# A nanobody against an aspartate aminotransferase family protein

The target, an aspartate aminotransferase family protein from Pseudomonadota: MEVYQEEGLFQRASELAPILESELQTIKGSQYVIDIRNFGMLGAIELEPIEGKPTARALSVFRECYSRGVLVRTTGDTVALCPPLIASEEQVKTAVQTLKESIAAID

The starting nanobody: QVQLVESGGGLVQAGGSLRLSCAVSGRTFGLIGTGWFRQAPGKEREFVAGIDLFFGKTYVADSAKGRFTISRDNAKNSVYLQMDSLKPEDTALYYCAALSLFGGNDIYDPNSYDYWGQGTQVTVSS

Structure prediction before any mutation:
């Protein structure tokens, strides 16, 4: 049972990770975005810093995502997104689209 | 669950160099950053340098800019702090710390970090 359940989670991650990657790459070209990566289900966006205010832009994106119902994390000028493995493909797409819209909405 | 082990501290003359190492082990999924902090006697713990684990972008405290460089080696799960042009004011206990998805949102704030090493002593003599 335990081994079977672990294999099911690996299968789910392998199914969702390409979708997450594809959706994250649609953020390319958005304002302030200088790089995009993912490691499986852990995605990250590097943001151009505000001079003299390190982390501030990433925190603005965090707050905007939160107001729209999506929880992201920050470290320095990086925004990270890790959708749960039980998410549907549509939920992954919606989370990333919300992140994209949030980046467009900050000043 | 995550273990951080610092090494490389010691006694060095002013103007000298040291390289600190931080070996990261355990369940490292979800780590998003690593930082170095230091605490001198009678002072509060302060940020020295940090590195994000996605892009390798580095952040260095103003007091250390131009003298200290943080880097990582993914194959060895290690983070390094190269300290050059050391001054007596750099004398402190140096800590490695790791930031996870469940931690805070401020790479400069020690309260954002979830995991801490035991520290390694750096002493700079004049």
């Amino acid at each position: 049972m335990e081994v079977y359940q672990e294999e099911g989670l690996f299968q789910r991650a392998s199914e969702l990770a390409p979708i997450l990657e594809s959706e994250l790459q649609t953020i390319k070209g958005s304002q302030y975005v200088i790089d995009i990566r993912n490691f499986g289900m852990l995605g990250a966006i590097e943001l151009e810093p505000i001079e003299g205010k390190p982390t501030a832009r990433a925190l603005s994106v965090f707050r905007e995502c939160y107001s729209r119902g999506v929880l992201v994390r920050t470290t320095g000028d990086t925004v990270a997104l890790c959708p749960p493995l039980i998410a549907s493909e549509e939920q992954v797409k919606t989370a990333v689209q919300t992140l994209k819209e949030s980046i467009a909405a900050i000043d | 669950q995550v273990q951080l082990v610092e090494s490389g501290g010691g006694l060095v003359q002013a103007g000298g160099s040291l390289r600190l190492s931080c070996a990261v082990s355990g369940r490292t999924f979800g780590l998003i950053g690593t930082g170095w902090f230091r605490q001198a006697p009678g002072k509060e713990r302060e940020f020295v340098a940090g590195i994000d684990l996605f892009f390798g972008k580095t952040y260095v405290a103003d007091s250390a800019k131009g003298r200290f460089t943080i880097s990582r080696d993914n194959a060895k799960n290690s983070v390094y702090l190269q300290m050059d042009s050391l001054k007596p004011e750099d004398t402190a206990l140096y800590y490695c710390a790791a930031l996870s998805l469940f931690g805070g949102n401020d790479i400069y704030d020690p309260n954002s970090y979830d995991y801490w090493g035991q520290g390694t002593q750096v002493t700079v003599s004049s």

The site centred on the target's strands, including Asp35 to Arg37, Ala44 to Glu46 and Arg73 to Thr75, together with loop residues such as Pro54, Thr55, Gly76 and Asp77. The nanobody met this surface mainly with its CDR2 and CDR3 loops. Residues are numbered sequentially along each chain, rather than by an antibody scheme. All structures and binding changes described here came from computational prediction, and none was measured.

## Y59T

Relative to the starting design, Y59T made the predicted interaction neither stronger nor weaker. The binder's Tyr59, in CDR2, had rested on target Gly76 and hydrogen-bonded to the backbone of Asp77, whereas threonine touched target Pro54. Elsewhere, binder Lys57 lost its salt bridge to target Asp77, while binder Asp52 gained a hydrogen bond to target Thr78. Losses and gains may have cancelled, and tyrosine was retained.

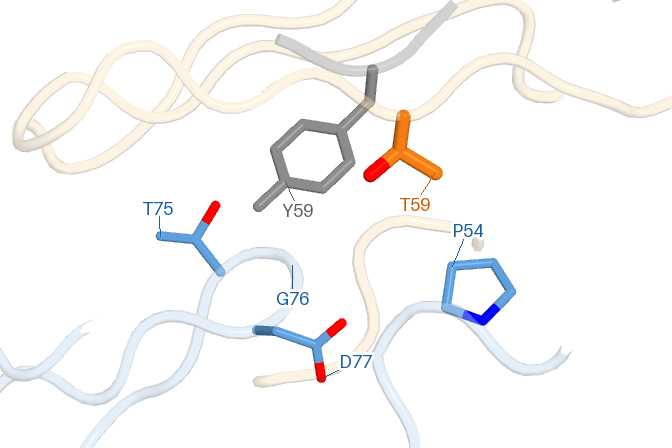
Y59T, with the old side chain in gray, the new one in orange and target Pro54, Thr75, Gly76 and Asp77 in blue. Throughout, dashed lines are the polar contacts of just the one model drawn; only those that persist from model to model count as bonds in the text.

## Y108V

The Y108V mutant was expected to bind less avidly than the starting design. In CDR3, the binder's Tyr108 had lain against target Pro54 and Thr55, but valine made no lasting contact. An aromatic ring offers a broad face to a proline, and the short, branched replacement probably could not reach this loop.

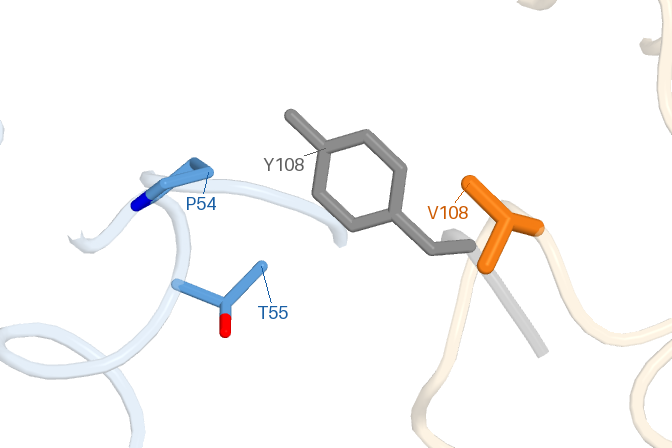
Y108V beside target Pro54 and Thr55.

## G104D

The G104D form gripped the target far less tightly in the prediction. The binder's Gly104, in CDR3, had only grazed target Arg73 and Thr74, yet with aspartate there the model could not place the binder reliably. So slight a contact does not explain the loss. Glycine may have allowed a backbone shape or a close approach that aspartate could not.

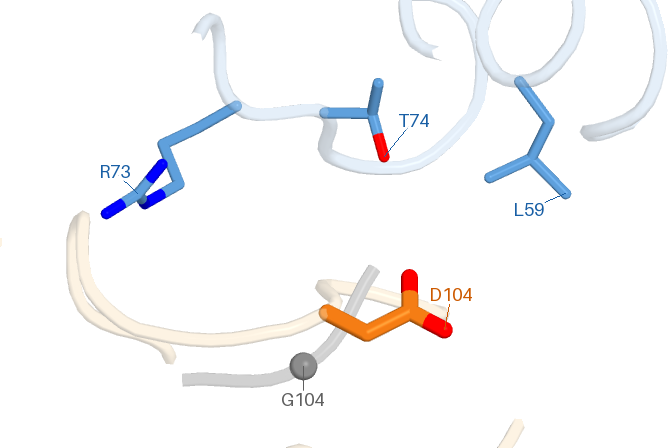
G104D near target Leu59, Arg73 and Thr74.

## Y59R

Set against Y59R, the starting design remained the better predicted binder. The mutant had no dependable bound arrangement to compare with the contacts of binder Tyr59 at target Gly76 and Asp77. Since threonine had been tolerated, loss of the ring alone was an unlikely cause. Arginine's length or charge may have been unwelcome, despite the acidic target residue nearby.

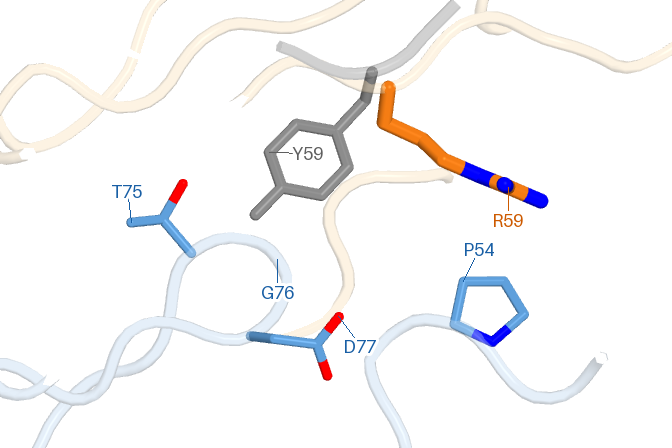
Y59R near target Pro54, Thr75, Gly76 and Asp77.

## D52L

Swapping in D52L left a much weaker predicted binder. Asp52, in the binder's CDR2, had made only marginal contact with target Thr75 and Thr78, and the leucine mutant could not be positioned with confidence. A small carboxylate can accept hydrogen bonds from threonines or support its own loop. Leucine can do neither, which may account for the loss.

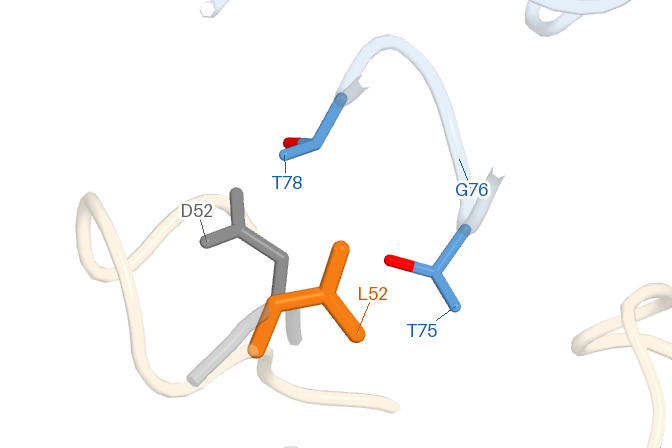
D52L near target Thr75, Gly76 and Thr78.

## F54L

Benchmarked against the starting design, F54L ranked higher for predicted binding. The binder's Phe54, in CDR2, had packed against target Phe39, Leu42, Ala44 and Ala80. Leucine kept Phe39, Ala44 and the backbone hydrogen bond to target Arg37, while trading Leu42 and Ala80 for Thr78.

New hydrogen bonds also joined binder Asp52 to target Thr78 and binder Tyr59 to target Asp77. The smaller hydrophobic side chain may have let CDR2 settle more comfortably against the strands. This mutant became the best design so far.

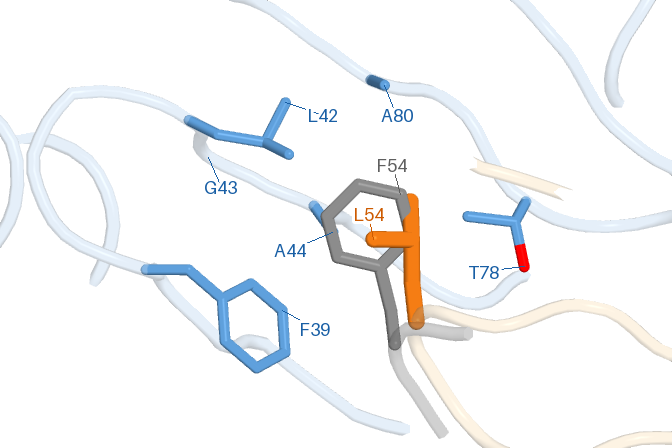
F54L among target Phe39, Leu42, Ala44, Thr78 and Ala80.

## F55E

Relative to the best design so far, now carrying F54L, F55E made the modelled interaction far weaker. The binder's Phe55, in CDR2, had spread across target Asp35, Ile36, Arg37, Ala44, Ile45, Glu46 and Thr78. With glutamate, no reliable complex emerged. The change probably removed a central packing surface while bringing negative charge close to the target's Asp35 and Glu46.

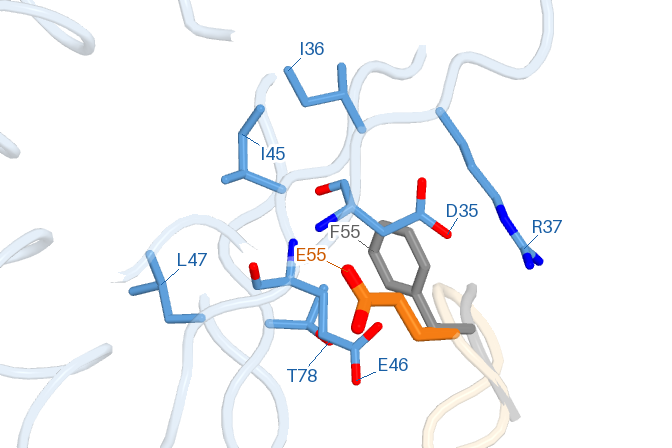
F55E, laid onto the earlier design's pose, with target Asp35, Ile36, Arg37, Ile45, Glu46 and Thr78.

## F29R

The F29R mutant was predicted to bind less avidly than the best design so far. Phe29, in the binder's CDR1, had leaned on target Leu42, whereas arginine found no stable partner. A charged, flexible side chain was presumably a poor substitute for a ring beside this hydrophobic patch.

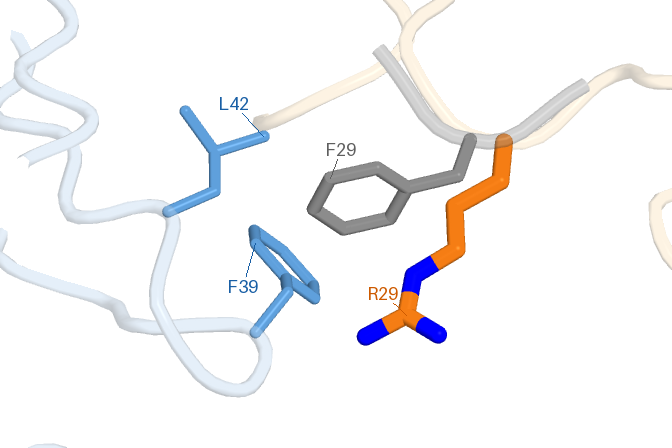
F29R near target Phe39 and Leu42.

## N105Q

In the model, the N105Q form gripped the target about as tightly as the best design so far. The binder's Asn105, in CDR3, had hydrogen-bonded to both the backbone and the side chain of target Thr74. Glutamine preserved these bonds, added one to the backbone of target Val72, and packed against target Phe62 and Arg73. Either amide apparently served, and the longer reach brought no clear benefit, so asparagine stayed.

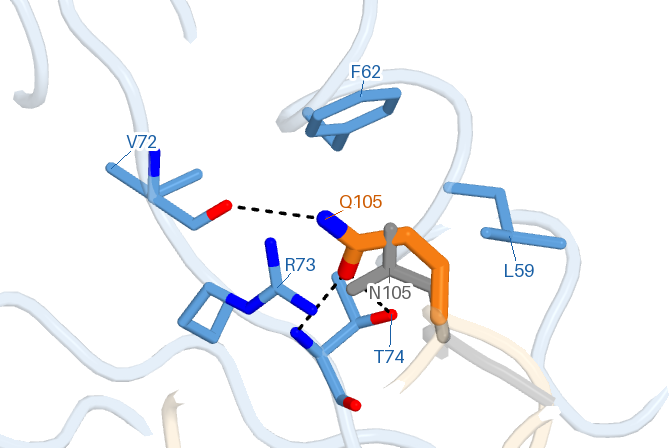
N105Q with target Phe62, Val72, Arg73 and Thr74.

## N105F

Against N105F, the best design so far was much the better predicted binder. Like glutamine, phenylalanine reached target Phe62 and Arg73, and the binder's backbone still bonded to target Thr74. However, the hydrogen bonds from the Asn105 side chain were gone. Taken together, the two mutants suggested that the amide's bonds to Thr74 mattered more than added packing.

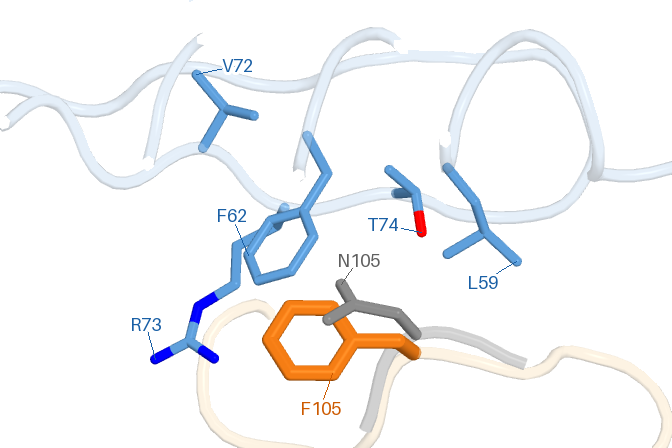
N105F with target Phe62, Val72, Arg73 and Thr74.

## K57T

Swapping in K57T left an about equally good predicted binder. Lys57, in the binder's CDR2, had formed a salt bridge with target Asp77. Threonine instead hydrogen-bonded to target Glu46, and binder Tyr59 lost a hydrogen bond to Asp77. The salt bridge thus seemed replaceable by a polar contact with another acidic residue, but the change was not carried forward.

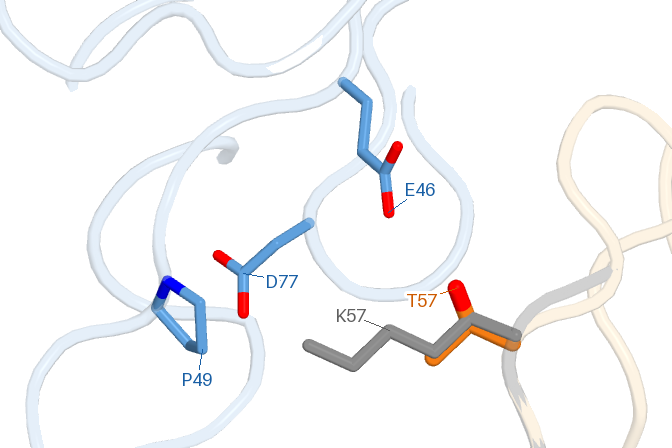
K57T near target Glu46, Pro49 and Asp77.

## L99K

Benchmarked against the best design so far, L99K ranked far higher for predicted binding. The binder's Leu99, in CDR3, had only brushed target Thr74 and Thr75, whereas lysine donated a hydrogen bond to the backbone of Thr74. Binder Ile107 also gained contact with target Thr55 and Thr75, and binder Tyr59 took over from Tyr108 against target Pro54.

An exposed backbone carbonyl offers a partner to a hydrogen-bond donor and little to leucine, so better polar matching plausibly contributed. L99K joined F54L in the best design so far.

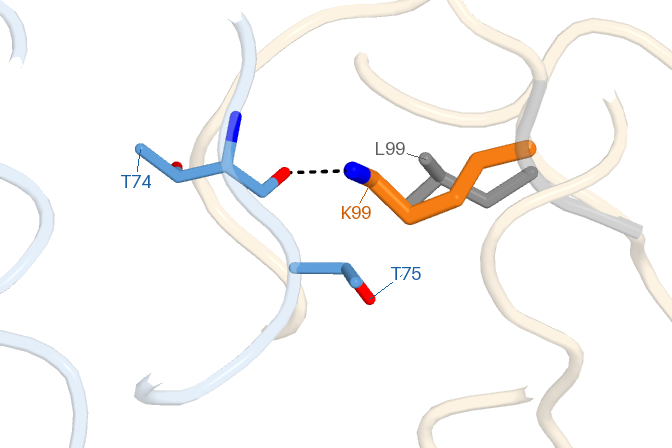
L99K beside target Thr74 and Thr75.

## L54W

Relative to the design carrying F54L+L99K, L54W made the computed interaction far weaker. Tryptophan kept the contacts of binder Leu54 and added packing against target Arg37, Asn38 and Leu42. Over in CDR3, however, binder Ile107 came away from target Thr55 and Gly76. The bulky ring may have disturbed the seating of the whole nanobody, in keeping with the earlier preference for leucine over phenylalanine.

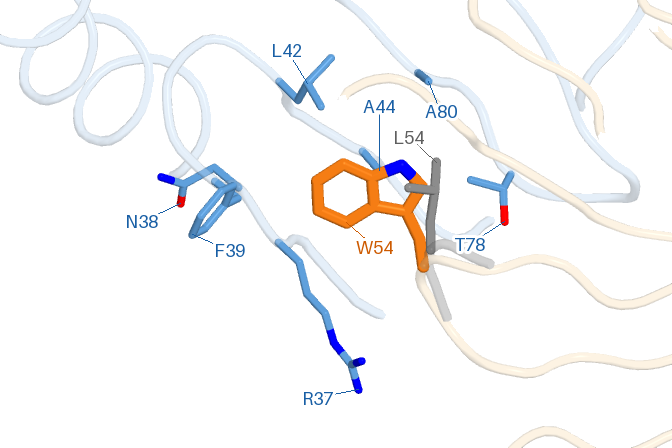
L54W among target Arg37, Asn38, Phe39, Leu42, Ala44 and Thr78.

## Y108E

The Y108E mutant was expected to bind less avidly than the best design so far. Binder Tyr108 had still rested on target Thr55, but glutamate held no steady contact, and binder Ile107 lost its packing against target Thr75. With valine and glutamate both falling short, the size and flat face of the ring seemed to matter more than polarity.

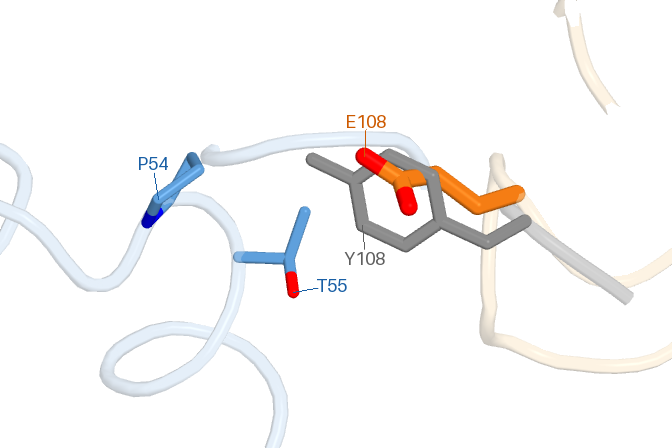
Y108E beside target Pro54 and Thr55.

## K99H

The K99H form was predicted to grip about as tightly as the best design so far. In place of the bond from binder Lys99 to the backbone of target Thr74, histidine hydrogen-bonded to target Thr75 and packed against it. Binder Ile107 let go of target Thr55 and Thr75, while other contacts appeared, including binder Tyr108 with target Pro54. Position 99 therefore appeared to need a polar partner for these threonines, though not lysine specifically. Lysine was kept.

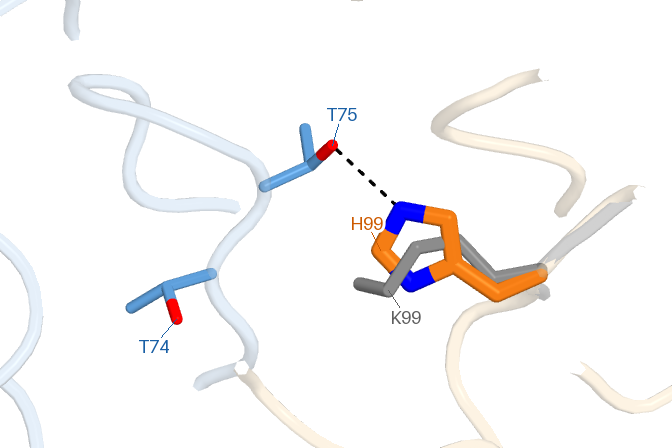
K99H beside target Thr74 and Thr75.

## L101F

With L101F, the best design so far was roughly matched in predicted binding. The binder's Leu101, in CDR3, had packed against target Leu42 and Cys82. Phenylalanine left Leu42 and spread over target Leu71 to Arg73 and Ala80 to Cys82, keeping the backbone hydrogen bond to Arg73. Binder Ile107 lost contact with target Thr55 and Thr75, which may have offset the broader packing. Leucine remained.

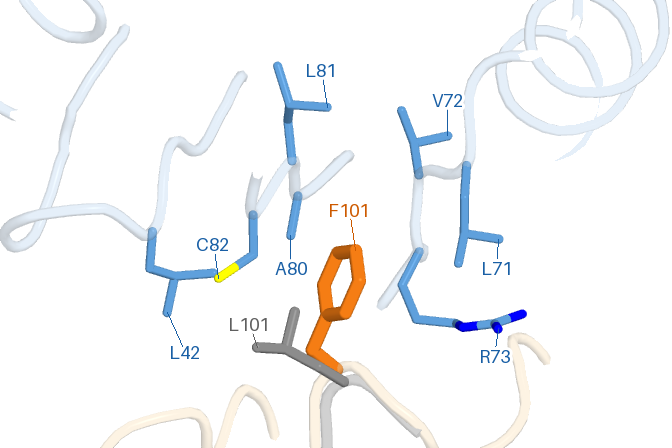
L101F among target Leu42, Leu71, Val72, Arg73, Ala80, Leu81 and Cys82.

## K57R

Swapping in K57R produced a stronger predicted binder. Where binder Lys57 had paired with target Asp77, arginine formed a salt bridge with target Glu46 and packed against target Pro49, although binder Tyr59 lost a hydrogen bond to Asp77. Threonine had also reached Glu46 without benefit, so the advantage probably lay in combining charge pairing with packing, for which arginine's long chain and flat guanidinium group are well suited. K57R was added to the best design so far.

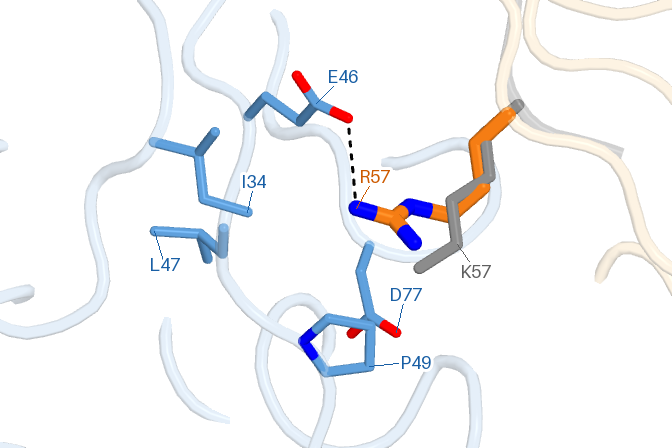
K57R with target Glu46, Pro49 and Asp77.

## F29Y

Benchmarked against the best design so far, F29Y ranked about equally for predicted binding. In this background, binder Phe29 only skimmed target Phe39 and Leu42. Tyrosine added a hydrogen bond to the backbone of Phe39, but such a bond at the rim of an interface may do little more than replace one to water. The change was not adopted.

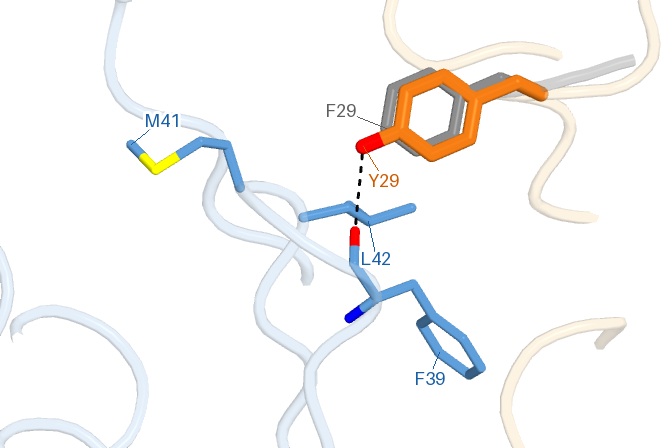
F29Y near target Phe39, Met41 and Leu42.

## The resulting design

The best design overall carried F54L+K57R+L99K. Its interface was modelled with confidence, and it ranked far above the starting nanobody for predicted binding.

Its sequence: QVQLVESGGGLVQAGGSLRLSCAVSGRTFGLIGTGWFRQAPGKEREFVAGIDLLFGRTYVADSAKGRFTISRDNAKNSVYLQMDSLKPEDTALYYCAAKSLFGGNDIYDPNSYDYWGQGTQVTVSS

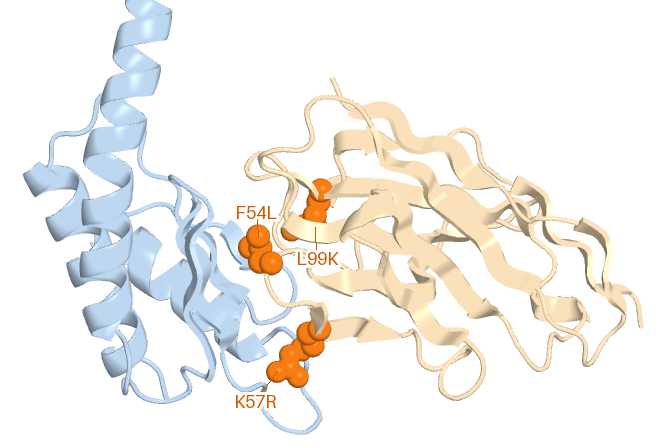
The whole final complex, with the target in pale blue, the binder in pale orange and the side chains that differ from the start as orange spheres.

## What the target wanted from a binder

In CDR2, the predictions favored phenylalanine at binder position 55, lying across the target's strands, beside a moderately sized leucine at 54. Arginine suited position 57, where it met target Glu46 and Pro49. Aspartate was preferred to leucine at 52, next to target Thr78, and either tyrosine or threonine served at 59.

In CDR3, they favored hydrogen bonding to target Thr74 and Thr75, through lysine or histidine at binder position 99 and an amide at 105. Position 101 accepted leucine or phenylalanine, glycine was preferred at 104, and tyrosine suited 108, against the target's Pro54–Thr55 loop. In CDR1, either phenylalanine or tyrosine served at 29.

The predictions argued against acidic residues at binder positions 55, 104 and 108, valine at 108, arginine at 29 and 59, and excess bulk at 54. They also disfavored hydrophobic side chains at 52, 99 and 105, where polar groups could engage the target's threonines. Touching more of the target was not enough in itself: the predicted gains came from side chains whose size and chemistry matched the surface they faced.